Mutating a minibinder against a Corynebacterium kutscheri dehydrogenase

The target was a dehydrogenase from Corynebacterium kutscheri.

Target sequence: MSLTAAQVIENRRATRKYKDQDISDDVLQRVLDLTCAAPSAFNAQRADVVAVRDQNIKDAIFAASGQQQHKNAPVVLVFLARTDVPDDLETILPAERATWVGQFFATLDAASLRETAIKDAMILGSFSLIAAASEGLATSPTTGYDAEAVRNAIGAPENRAVAFVVALGYPDENPAHPGRQADRQIINHY

Starting binder sequence: NDDKEELLELLEELEELLGPDEFKEFKDKMFAFPPDIDDMSEDDMEFMMFMLRQMIRNVKRRQRNQ

Predicted structure:
């Protein structure tokens, strides 16, 4: 029996030590497919994922982050947000909706355009944590790094922001649940 | 409420915010497909009105920050 969504969510841990076991192309593809099922504003799909297997690139990401798991994991996922107005909406949306959504994006200032793209990329990245767990993989999510260095390491253009980095591998540790504060759940009023 | 009437009110408000020259360019692009409001589906009308409300909010905020 496969795990329920609740079980996957409850069992997921930030895990930074992985077995010396490669992730097969089939498993990685299933993780990426599930990851890319994530919603985005207007389905505009302004977020990308770069799956990194190459050791030289992982070493560069480690140099940018100081996080050992970025060089030691068999795969590192880098989530990008498109920070300018998309030019591919006509390939995604019906023609009239592509026009209207594009016009909407053009009314946003640069900070808002960037912020909304990063929100979409964080949803995509969050889906990857659950997708990996459903395949028996462990993850280590990271937002603390030299973002320009990571962007350069993967060769992404200047109109992409690095929103999220996830190390991915078969777990070689069993971290305890870190606990969650009950007072983060507020009903009606702050 | 008549959705067509509300759409026209939103377009008038956007014209006031953008001015006639910028609005004409905006409107011509917006209605390039489909060309006629009367042929627009209820779903597309509702979506267009939602987008217009958001655009109006964004333009007002941008002008206040100038």

All structures and binding effects described here were predicted by computation, and none were measured.

Introducing isoleucine in place of Phe47 and leucine in place of Val59 into the binder sharply decreased its predicted affinity relative to the parent, meaning the best design so far, here the starting one. Both positions lay in the binder's third helix. Phe47 had packed against the target's Phe42, Arg97, Trp100 and Val101, and Val59 against its Thr107. The mutant could not be placed reliably on the target. Isoleucine may have covered too little of the surface that the ring had spanned, but the leucine could also have contributed. The parent was kept.

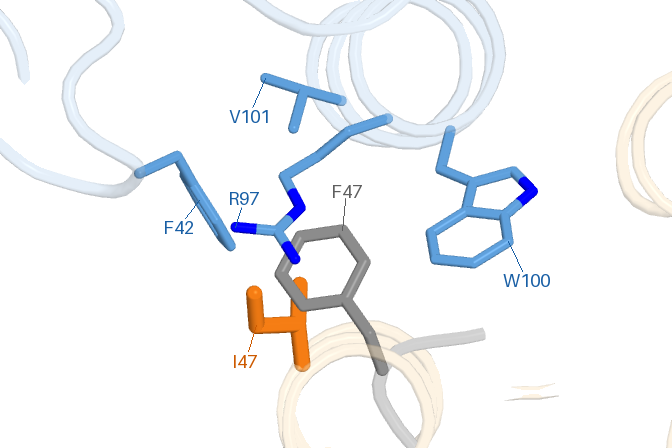
Isoleucine in place of binder Phe47 beside target Phe42, Arg97, Trp100 and Val101, with the old side chain gray, the new one orange and the target's residues blue. In every panel, a dashed line is a polar contact in that particular model; the discussion ignores those that don't recur across predictions.

With tyrosine in place of Phe47 and phenylalanine in place of Arg61, predicted binding weakened. Arg61, also in the third helix, had only grazed the target's Ser112, and the mutant gave no dependable model of the complex. Tyrosine keeps the ring but adds a hydroxyl, which can be costly to bury among nonpolar groups. That was one possible cause, though the two mutations could not be separated. Neither was retained.

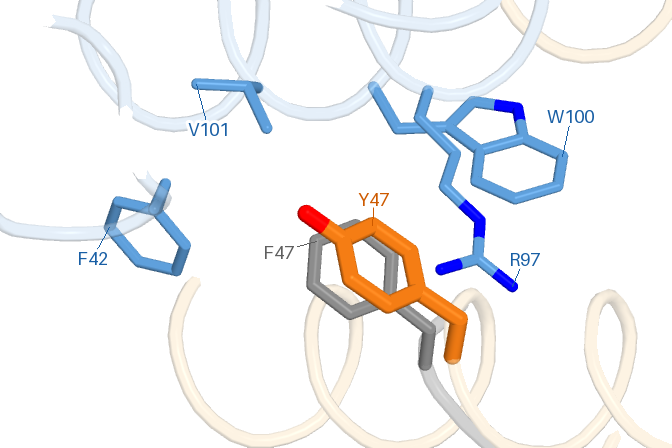
Tyrosine in place of binder Phe47, with target Phe42, Arg97, Trp100 and Val101.

The mutant with tyrosine in place of Phe47 and histidine in place of Phe50, set against the parent, was predicted to be a much weaker binder. Both phenylalanines, about a helical turn apart, had rested on the target's Phe42. The new binding mode was uncertain, but making both rings more polar plausibly spoiled a shared hydrophobic patch. The parent stood.

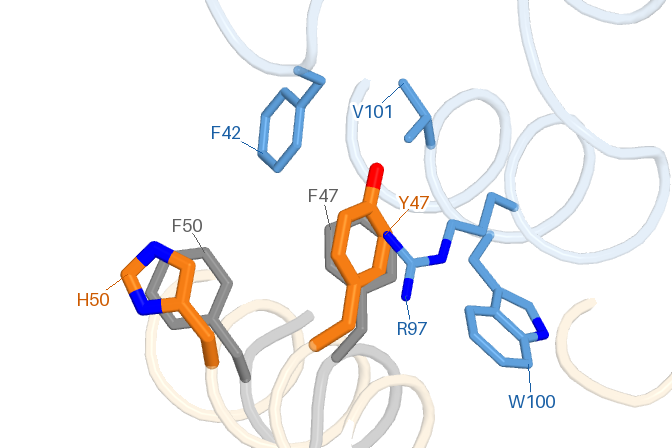
Tyrosine and histidine in place of binder Phe47 and Phe50, with target Phe42, Arg97, Trp100 and Val101.

Introducing tyrosine in place of Phe47 and phenylalanine in place of Met51 greatly lowered the predicted affinity. Met51, one turn along the third helix, had fitted against the target's Phe42, Trp100, Val101 and Phe104. No trustworthy pose emerged. A rigid ring may have been unable to follow a surface that suited flexible methionine, although the tyrosine could equally have been responsible. This pair was also set aside.

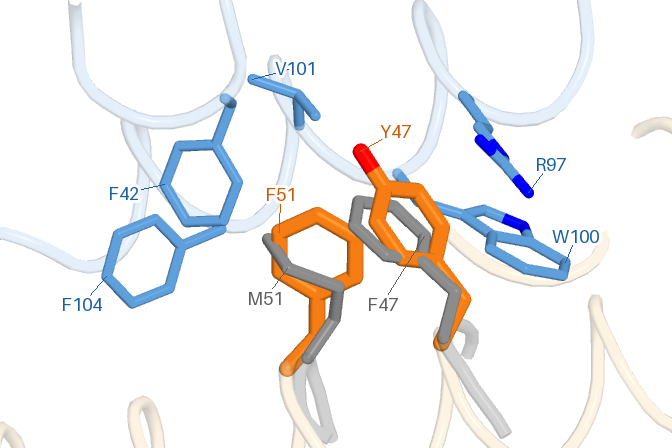
Phenylalanine and tyrosine in place of binder Met51 and Phe47, with target Phe42, Arg97, Trp100, Val101 and Phe104.

For leucine in place of Met30 together with asparagine in place of Val59, the prediction was far weaker binding. Met30, in the binder's second helix, had packed on the target's Trp100 and Gln103 and made a backbone hydrogen bond to Trp100. The mutant's position on the target was unresolved. Leucine's branching might have altered the fit at Trp100, or polar asparagine might have been a poor substitute for valine against the target's Thr107. The parent was unchanged.

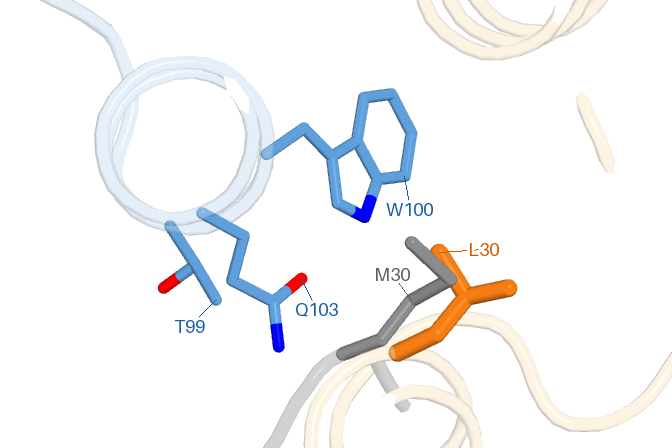
Leucine in place of binder Met30, with target Thr99, Trp100 and Gln103.

The mutant with glutamine in place of Met51 was a far weaker binder than the parent in the prediction. Again there was no reliable pose, but this time a single mutation was responsible. Glutamine resembles methionine in length and flexibility, yet ends in an amide that needs hydrogen-bonding partners. The target's Phe42, Trp100, Val101 and Phe104 offered mostly hydrocarbon, so the position probably required a nonpolar side chain. Methionine stayed.

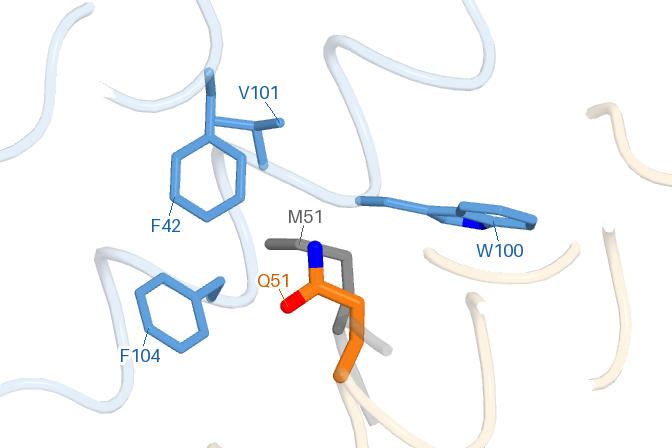
Glutamine in place of binder Met51, with target Phe42, Trp100, Val101 and Phe104.

Introducing leucine in place of Met48 increased the binder's predicted affinity. This third-helix position packed against the target's Trp100 both before and after, so the gain did not come from a new partner. Leucine is similarly hydrophobic, favors helices and has fewer rotatable bonds, so it may have settled against the indole ring with less loss of freedom. This mutant became the parent.

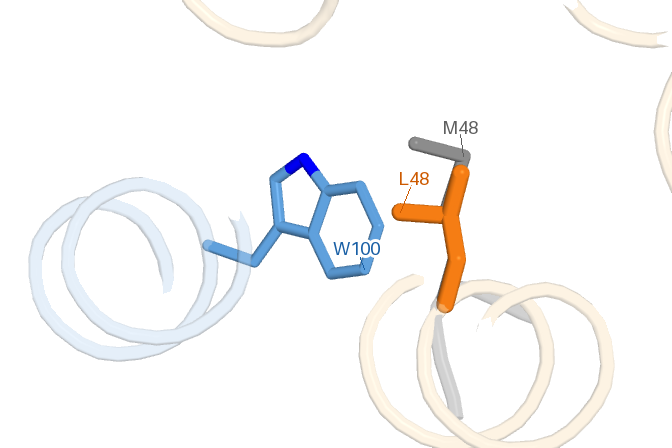
Leucine in place of binder Met48, with target Trp100.

With lysine in place of Pro34 and tyrosine in place of Met40, predicted binding improved over the new parent. Both sat in the loop between the binder's second and third helices. Lysine, like the proline, only brushed the target's Glu96. Tyrosine took over methionine's contact with the target's Trp100, and the binder's Met51 regained a contact with that tryptophan. Aromatic packing may have helped, as may a positive charge near Glu96, but neither mutation was tested alone. Both were carried forward.

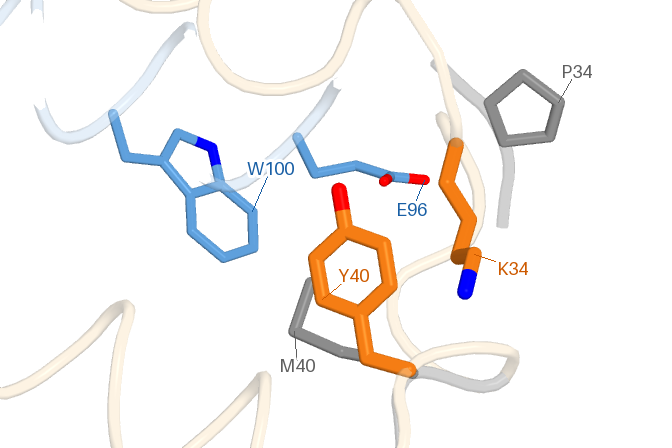
Tyrosine and lysine in place of binder Met40 and Pro34, with target Glu96 and Trp100.

The mutant with aspartate in place of Leu48 and glutamine in place of Asn58, compared with the parent, was expected to bind much more weakly. Leu48 had lain on the target's Trp100, while Asn58, farther along the third helix, had hydrogen-bonded to the target's Thr107 and packed on Thr107 and Leu108. The complex could not be modelled with confidence. Aspartate put a charge where two nonpolar residues had served, and the longer glutamine may have misplaced the hydrogen-bonding amide. Both were dropped.

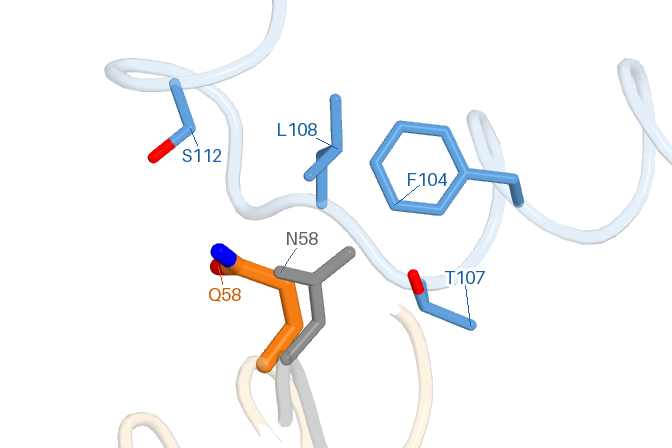
Glutamine in place of binder Asn58, with target Phe104, Thr107, Leu108 and Ser112.

Introducing serine in place of Asp2 left the predicted affinity essentially unchanged. Neither residue, at the start of the binder's first helix, made a lasting contact with the target, which probably explained why the charge was dispensable. The binder's Met51 lost its contact with the target's Trp100 in this model, without evident cost. The parent was kept.

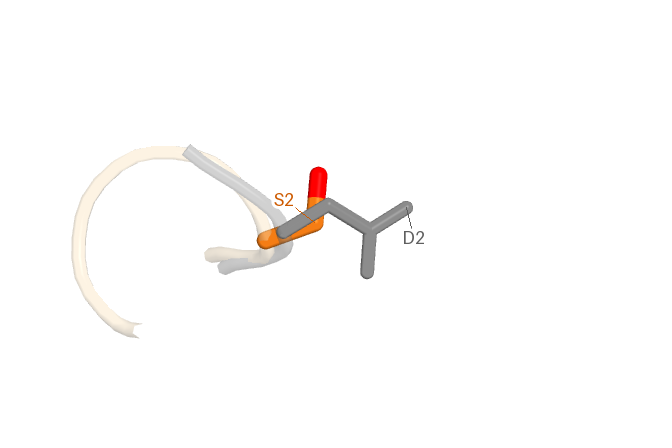
Serine in place of binder Asp2, with no target residue near enough to draw.

For isoleucine in place of Leu7, predicted binding was about the same as the parent's. This first-helix position had no consistent target contact with either side chain. The mutation preserved size and hydrophobicity, so the helix presumably accommodated it without disturbing the binding face. It was not carried forward.

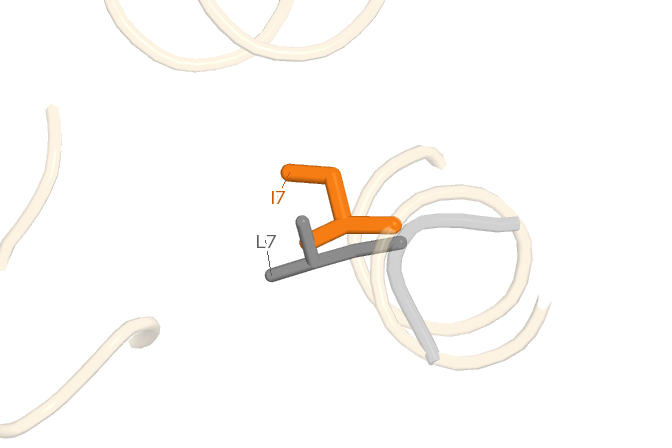
Isoleucine in place of binder Leu7, with no target residue near enough to draw.

The mutant with glutamine in place of Met30 and methionine in place of Arg62 was predicted to be a much weaker binder than the parent. Gln30 kept both the backbone hydrogen bond and the packing with the target's Trp100, though with a more polar side chain. Arg62, late in the third helix, had hydrogen-bonded to the backbone of the target's Thr107, whereas methionine simply lay against the target's Asp109.

Elsewhere, the binder's Met55 lost contact with Thr107, and its Asp44 came close to the like-charged Glu96 of the target. The binder's Lys34 gained packing and a salt bridge with Glu96, evidently too little to compensate. Either the amide beside Trp100 or the looser hold on Thr107 could have explained the decline. The parent remained.

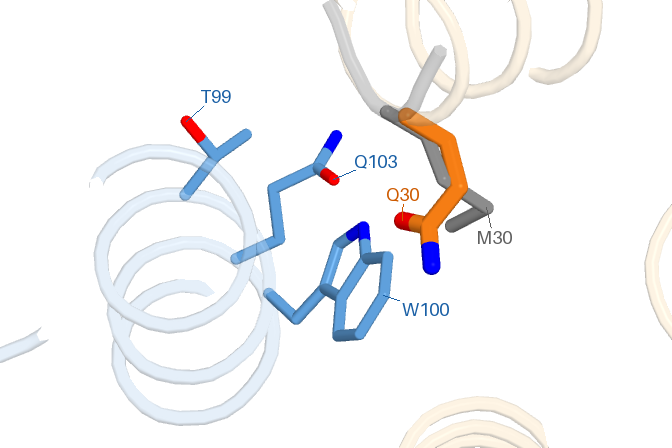
Glutamine in place of binder Met30, with target Thr99, Trp100 and Gln103.

Introducing proline in place of Glu25 and arginine in place of Phe33 raised the predicted affinity. Position 25, in the second helix, had no regular contact with the target before or after. In the loop, arginine packed on the target's Ala95 and Glu96 just as phenylalanine had. Its positive charge may have suited the glutamate better, although no salt bridge appeared, and the proline may have acted on the binder's own shape. The contacts did not settle the question. This double mutant became the parent.

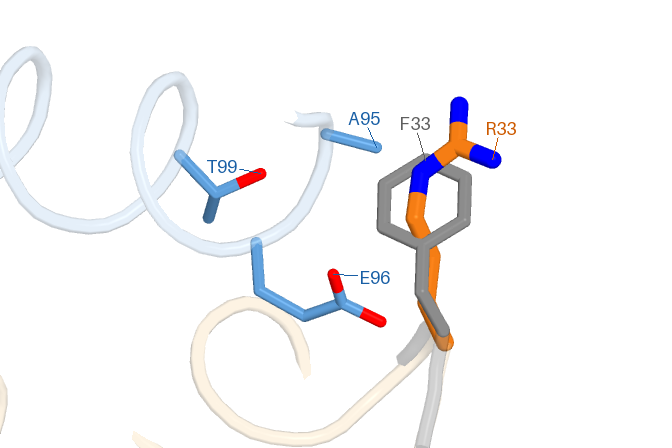
Arginine in place of binder Phe33, with target Ala95, Glu96 and Thr99.

With arginine in place of Lys29 and methionine in place of Phe47, predicted binding fell steeply. Lys29, in the second helix, had packed on the target's Thr99, while arginine made only glancing contact with Thr99 and Gln103. Met47 kept the contact with the target's Arg97 but lost those with Phe42, Trp100 and Val101. This suggested that a flexible nonpolar chain could not stand in for the broad ring, though the arginine might have shared the blame. Neither mutation was kept.

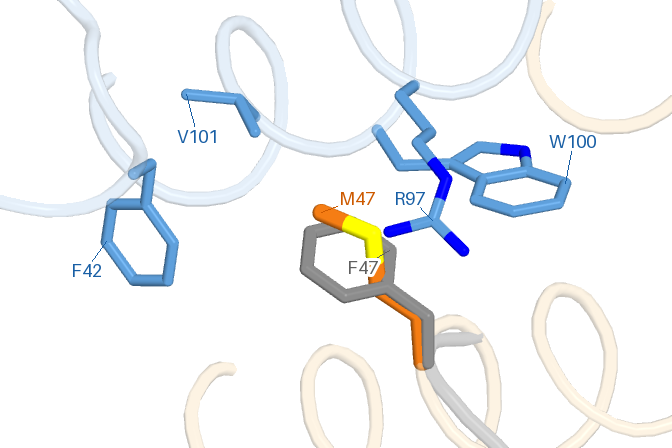
Methionine in place of binder Phe47, with target Phe42, Arg97, Trp100 and Val101.

The mutant with glycine in place of Asn1, set against the parent, was a roughly equivalent binder in the prediction. Neither residue at the binder's amino terminus engaged the target steadily. The binder's Arg62 picked up a contact with the target's Asp109, with no apparent benefit. The parent was retained.

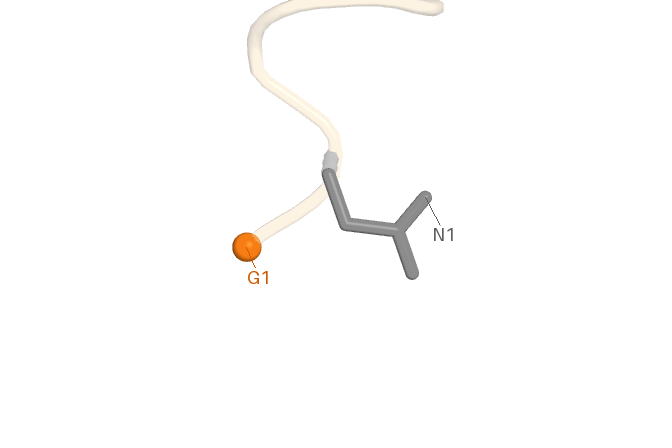
Glycine in place of binder Asn1, with the old binder overlaid on the new pose and no target residue near enough to draw.

Introducing glutamate in place of Asp21 made little difference to the predicted affinity. The mutation kept the negative charge at a second-helix position that had no stable target contact in either form. The binder's Met55 slipped off the target's Trp100, apparently harmlessly. Aspartate stayed.

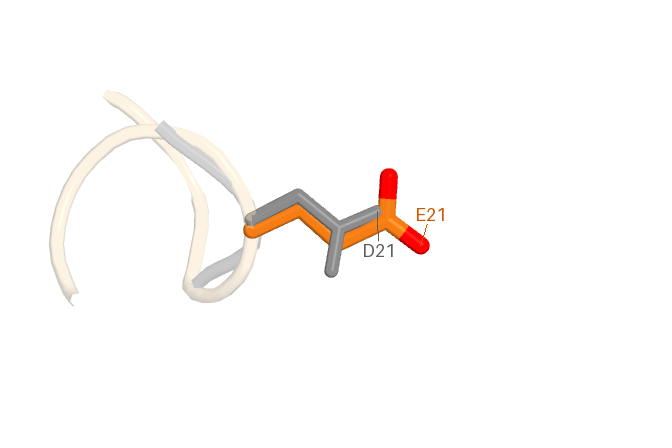
Glutamate in place of binder Asp21, with no target residue near enough to draw.

For serine in place of Phe26, the prediction was greatly weakened binding. Phe26, in the second helix, had packed on the target's Gln103 and formed a backbone hydrogen bond to it, and serine maintained neither. The losses spread along the binder: Lys29 left the target's Thr99, Met30 lost its backbone hydrogen bond to Trp100, and Arg33 left Ala95. The large ring therefore seemed to hold this whole stretch in position. The mutation was discarded.

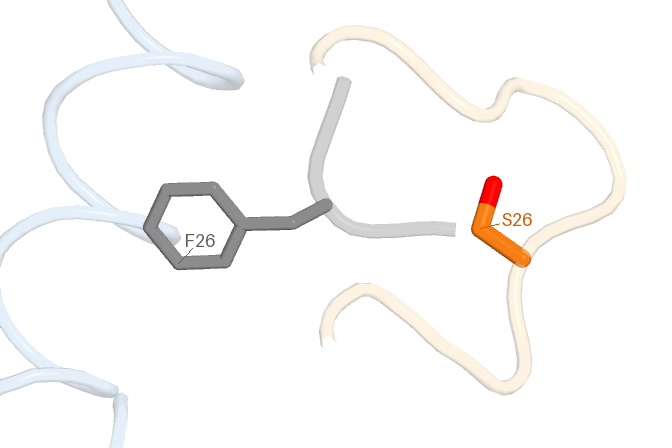
Serine in place of binder Phe26, with the old binder overlaid on the new pose and no target residue near enough to draw.

The best design overall carried proline in place of Glu25, arginine in place of Phe33, lysine in place of Pro34, tyrosine in place of Met40 and leucine in place of Met48. It was predicted to bind far better than the starting design, with a confidently modelled interface.

Final binder sequence: NDDKEELLELLEELEELLGPDEFKPFKDKMFARKPDIDDYSEDDMEFLMFMLRQMIRNVKRRQRNQ

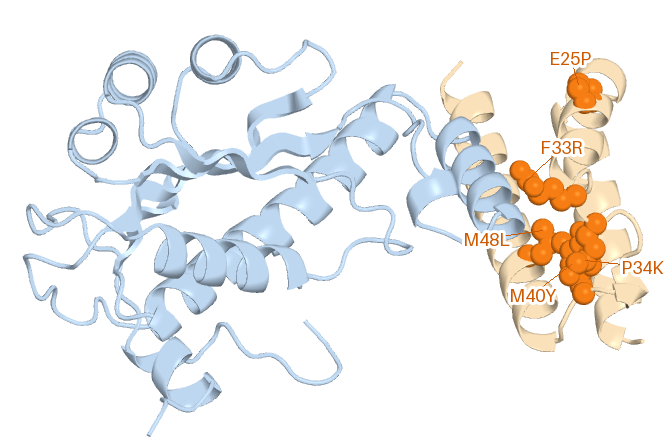
The whole final complex, with the target pale blue, the binder pale orange and the side chains that differ from the start as orange spheres.

The predictions favored a binder that surrounded the target's Trp100 with hydrophobic side chains, supplied by Met30, Tyr40, Phe47, Leu48, Met51 and Met55, and extended that packing to the target's Phe42, Val101 and Phe104. Single mutations gave the firmest evidence: nonpolar methionine at binder position 51, leucine at 48, and a large ring at 26 against the target's Gln103. Phenylalanine also seemed preferred at 47, since every replacement lowered predicted binding, though always alongside another mutation.

Around this core, the favored design paired its Asp44 with the target's Arg97, hydrogen-bonded its Asn58 to the target's Thr107, and placed positive residues at 33 and 34 near the target's Glu96, although their separate contributions remained unknown. The predictions argued against polar or charged groups in the hydrophobic core and against shrinking the anchoring rings, while modest changes at binder positions 1, 2, 7 and 21, away from the target, offered no expected gain.